How do you bind a surface where aromatic and aliphatic side chains sit right beside acidic ones? A binder has to cover the greasy parts without stranding polar groups away from water. That is the problem posed by this site on a DUF2958 domain-containing protein from Streptomyces.

The target sequence is: MGHNRPTPVTLPNGAEWSVPADTLRTRRGHDFYPTLAQRAAIPALYGTEDIPTPEKVVHLHYFGGACMNWFVTELDPSCGLAFGWAHISDGEWGYFLLPELESISYGPGLVIERDLYWEPKPVREVPQIARVARF

The starting binder, a nanobody, is: QVQLVESGGGLVQAGGSLRLSCAASGSISRILAEGWYRQAPGKQRELVAAIVFNGSTKYADSVKGRFTISRDNAKNTVYLQMNSLKPGDTAVYYCNLDTSVNGIPGNYWGQGTQVTVSS

Numbering runs sequentially along each chain, with no antibody scheme. All structures and binding effects here are computed estimates that experiments would have to confirm.

At the start, the nanobody's CDR1 lies against the target's L81, Y95 and F96, while CDR2 covers target Y46, C79, L81 and L97. CDR3 hydrogen-bonds to target W70 and E100. Each candidate mutates the nanobody and is compared with the baseline, the best design up to that point.

With N54A in CDR2, predicted affinity decreases sharply. N54 only grazes the target's D76 and C79, yet the alanine version has no reliable pose. Such light contacts don't explain the loss, though the amide may help shape the loop.

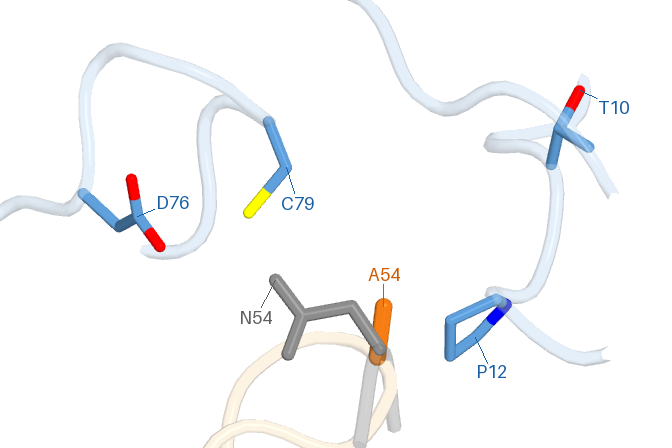
N54A overlaid on the earlier pose near target D76 and C79, with the old side chain gray, the new one orange and target residues blue. In every panel, a dashed line is a polar contact in that particular model; the text goes by what most predictions agree on, which may be fewer bonds.

The next candidate pairs L32F in CDR1 with G55R in CDR2, and is expected to be a much weaker binder. L32 rests against target L81, Y95 and F96, while G55 has no consistent contact. The double mutant cannot be placed with confidence. A ring might crowd the patch, or arginine might strain the loop, but the two effects can't be separated.

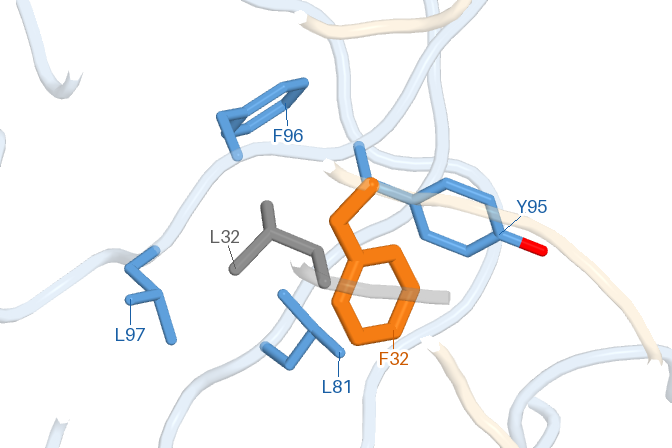
L32F beside target L81, Y95, F96 and L97.

L32E on its own makes the modelled interaction far weaker, again without a trustworthy pose. Putting a carboxylate among the target's L81, Y95 and F96 probably sacrifices nonpolar contact and adds the cost of stripping water from a charge.

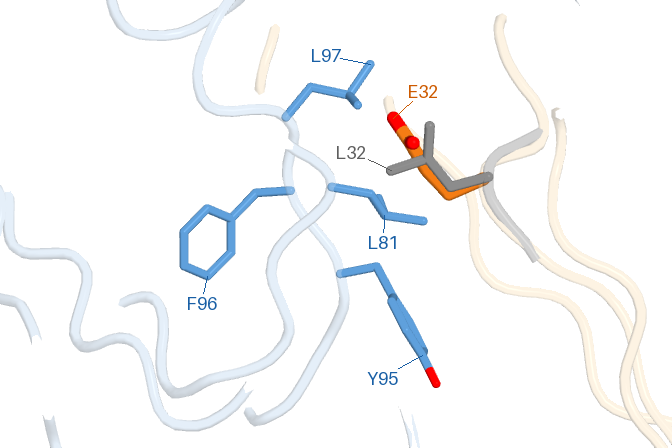
L32E overlaid on the earlier pose, with target L81, Y95, F96 and L97.

With V52I in CDR2, predicted affinity increases. Valine touches the target's L81, and isoleucine keeps that contact while also reaching L45. One extra carbon seems to fill spare hydrophobic space, and I52 joins the baseline.

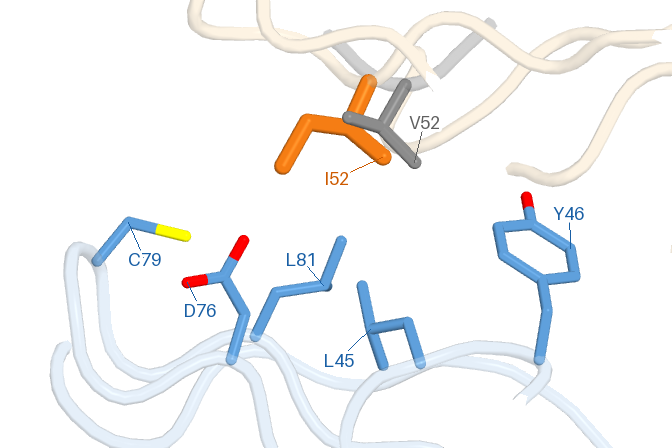
V52I with target L45, Y46 and L81.

Next door, F53W gives a far weaker modelled interaction. Phenylalanine sits against target C79, L81 and L97, whereas tryptophan yields no dependable pose. The larger indole is plausibly too bulky for that space.

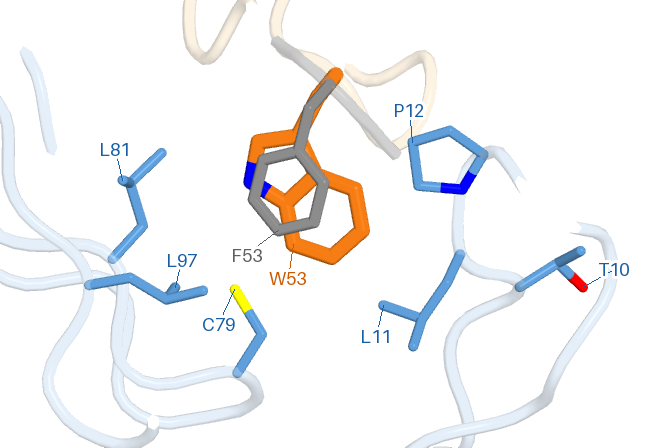
F53W near target C79, L81 and L97.

N102L in CDR3 is expected to be a weaker binder. The backbone of N102 hydrogen-bonds to the target's E100. Leucine loses that bond and only brushes target W70, I88, E100 and I104, so its greasy side chain apparently finds little to bury itself against.

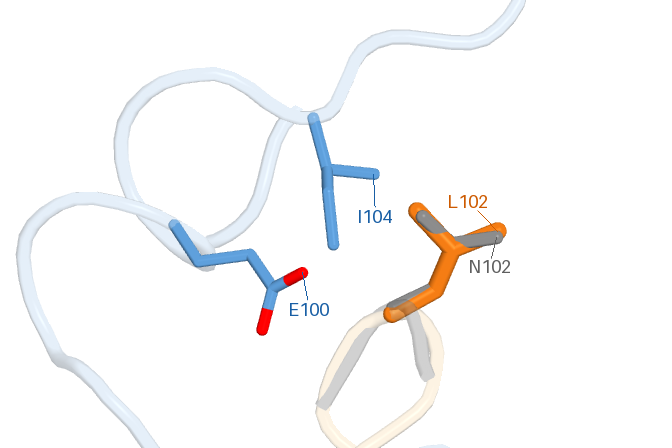
N102L beside target E100 and I104.

For K58H in CDR2, the modelled interaction gets stronger. Both side chains lie against the target's Y46, so the contacts alone don't explain the gain. A compact, mostly neutral ring may suit the tyrosine better than a flexible, charged chain. H58 is carried forward.

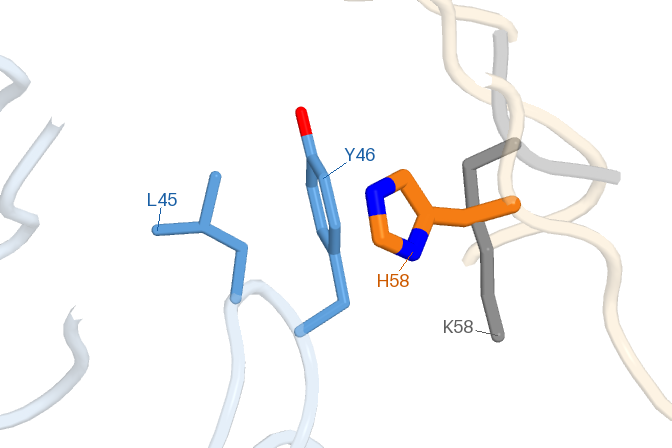
K58H beside target L45 and Y46.

A33V in CDR1 increases predicted affinity. Valine keeps alanine's contact with target Y95, presumably covering more of the ring. Elsewhere, the nanobody's N54 gains a hydrogen bond to target S78, while its R30 loses a salt bridge to target E100 and its F53 loses contact with target L81. The benefit may therefore be partly indirect. V33 enters the baseline.

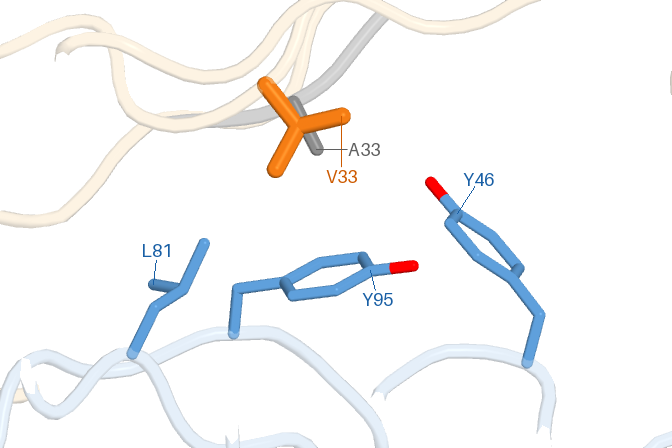
A33V with target Y46, L81 and Y95.

V101N in CDR3 leaves predicted affinity essentially unchanged. Neither side chain holds a lasting target contact. The nanobody regains its R30 salt bridge to target E100 but gives up the N54 bond to target S78, perhaps an even trade. The baseline keeps V101.

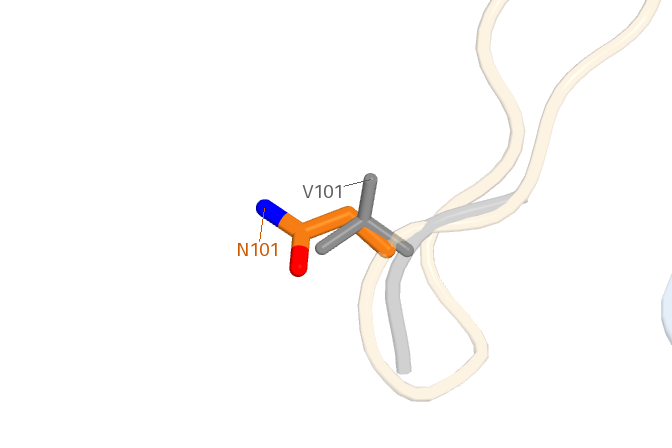
V101N, with no target residue near enough to draw.

Combining F53I in CDR2 with D98N in CDR3 gives what is expected to be a stronger binder. Isoleucine keeps phenylalanine's contact with target L97 but drops C79, and asparagine meets target Y95 just as aspartate does. Removing a charge beside that ring could help, as could a smaller residue at 53, but neither is tested alone. Both are carried forward.

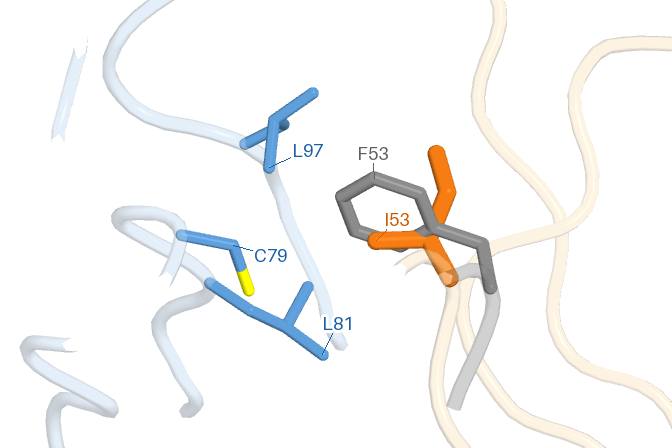
F53I near target C79, L81 and L97.

With V33P, predicted affinity decreases steeply. Valine rests on the target's Y95, while the proline version has no convincing pose. Proline lacks a backbone NH and restricts backbone angles, so it may distort the end of CDR1.

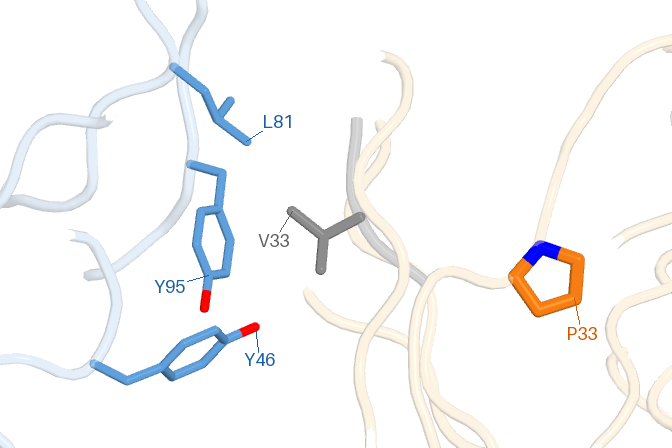
V33P overlaid on the earlier pose, with target Y46, L81 and Y95.

N98L and T99W together in CDR3 leave the modelled interaction much weaker. Position 98 still contacts target Y95, position 99 still only skims it, and the nanobody's H58 even gains a hydrogen bond to target E49. These contacts don't account for the drop, which could come from either mutation or both.

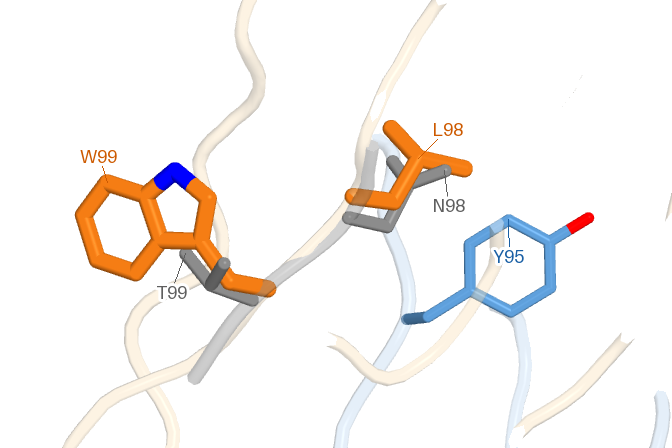
N98L and T99W beside target Y95.

Predicted affinity decreases with N102D. In the current baseline, N102 makes only glancing contact with target W70, E100, I104 and Y106. Aspartate forms a backbone hydrogen bond to E100 but also brings two negative charges close together, and the repulsion likely outweighs the bond.

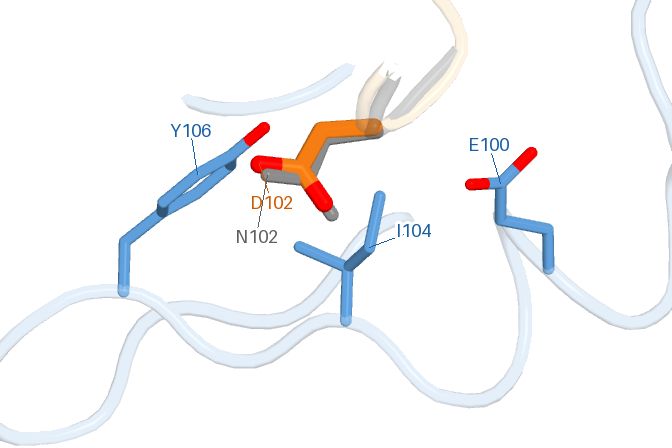
N102D near target E100, I104 and Y106.

R30Q in CDR1 is expected to bind about as well as the baseline. Arginine and glutamine both sit at the fringe of target L97 and E100, suggesting that the positive charge contributes little in this design. R30 stays.

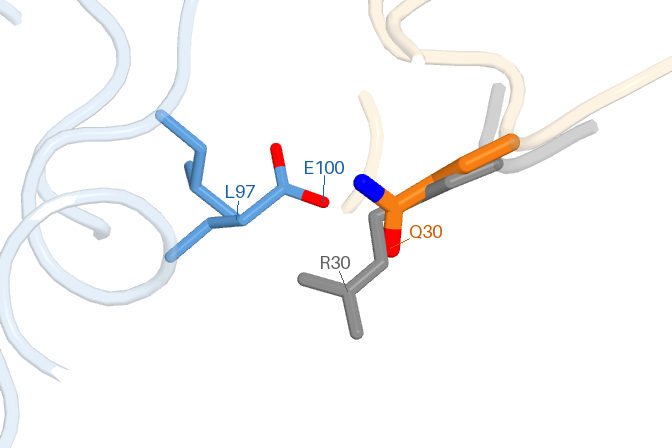
R30Q beside target L97 and E100.

For N98Y, the modelled interaction gets far weaker. Asparagine fits against the target's Y95, but tyrosine leaves the pose uncertain. Since aspartate and asparagine are both accommodated, and the candidate containing leucine fares badly, this spot may prefer a small polar residue.

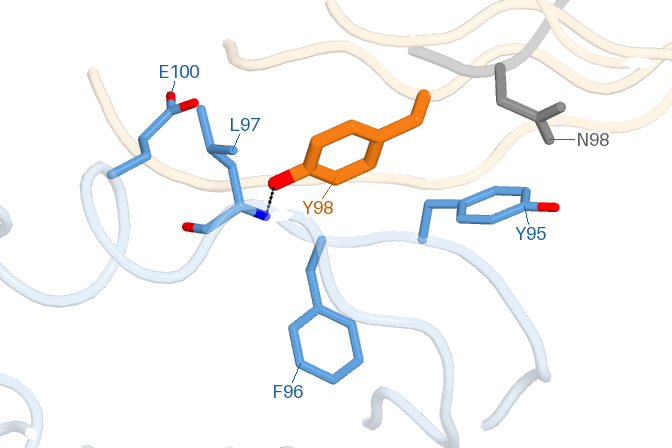
N98Y with target Y95, F96, L97 and E100.

L32H causes a large decrease in predicted affinity. Leucine now contacts target L81, Y95, F96 and L97, while histidine keeps only L81 and L97. A flat, polar ring seems a poor match for this nonpolar hollow, in keeping with the glutamate result.

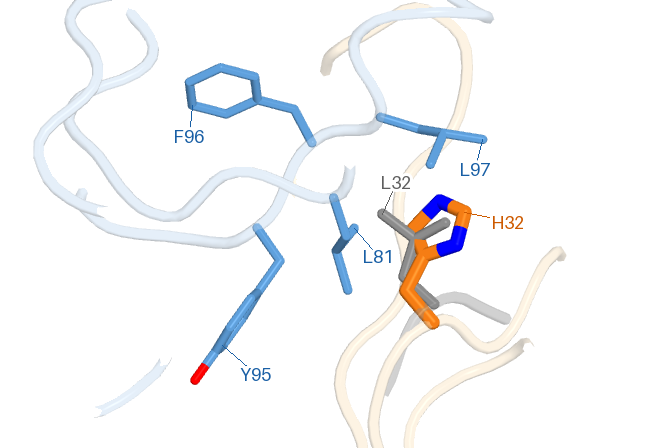
L32H among target L81, Y95, F96 and L97.

The best design overall carries A33V, V52I, F53I, K58H and D98N. It has a confidently modelled interface and is expected to be a much stronger binder than the starting nanobody.

Its sequence is: QVQLVESGGGLVQAGGSLRLSCAASGSISRILVEGWYRQAPGKQRELVAAIIINGSTHYADSVKGRFTISRDNAKNTVYLQMNSLKPGDTAVYYCNLNTSVNGIPGNYWGQGTQVTVSS

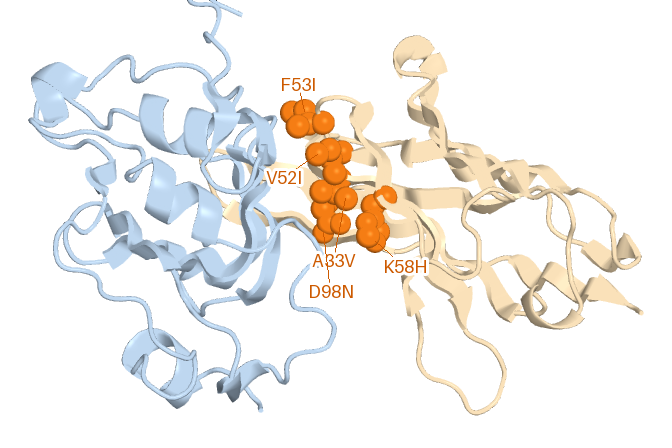
The final complex, with the target pale blue, the nanobody pale orange and side chains that differ from the start as orange spheres.

For this target, the predictions favor modest aliphatic side chains over the hydrophobic patch. That means leucine at nanobody position 32 against target L81, Y95, F96 and L97, valine at 33 against Y95, and isoleucine at 52 reaching L45 and L81. Isoleucine at 53 and asparagine at 98 are favored as a pair, facing target L97 and Y95 respectively.

Around that patch, the models prefer histidine at 58 beside target Y46, asparagine at 54 near target S78 and C79, and asparagine at 102. The nanobody's S100 and G103 supply hydrogen bonds to target E100, with G103 also bonding to W70. Its L47, A50, I104 and P105 add nonpolar contact, though none of these six residues is varied. Positions 30 and 101 each tolerate the one substitution tried.

The predictions argue against charged or polar residues at 32, proline at 33, tryptophan at 53, alanine at 54, tyrosine at 98, and either leucine or a negative charge at 102, next to the target's E100.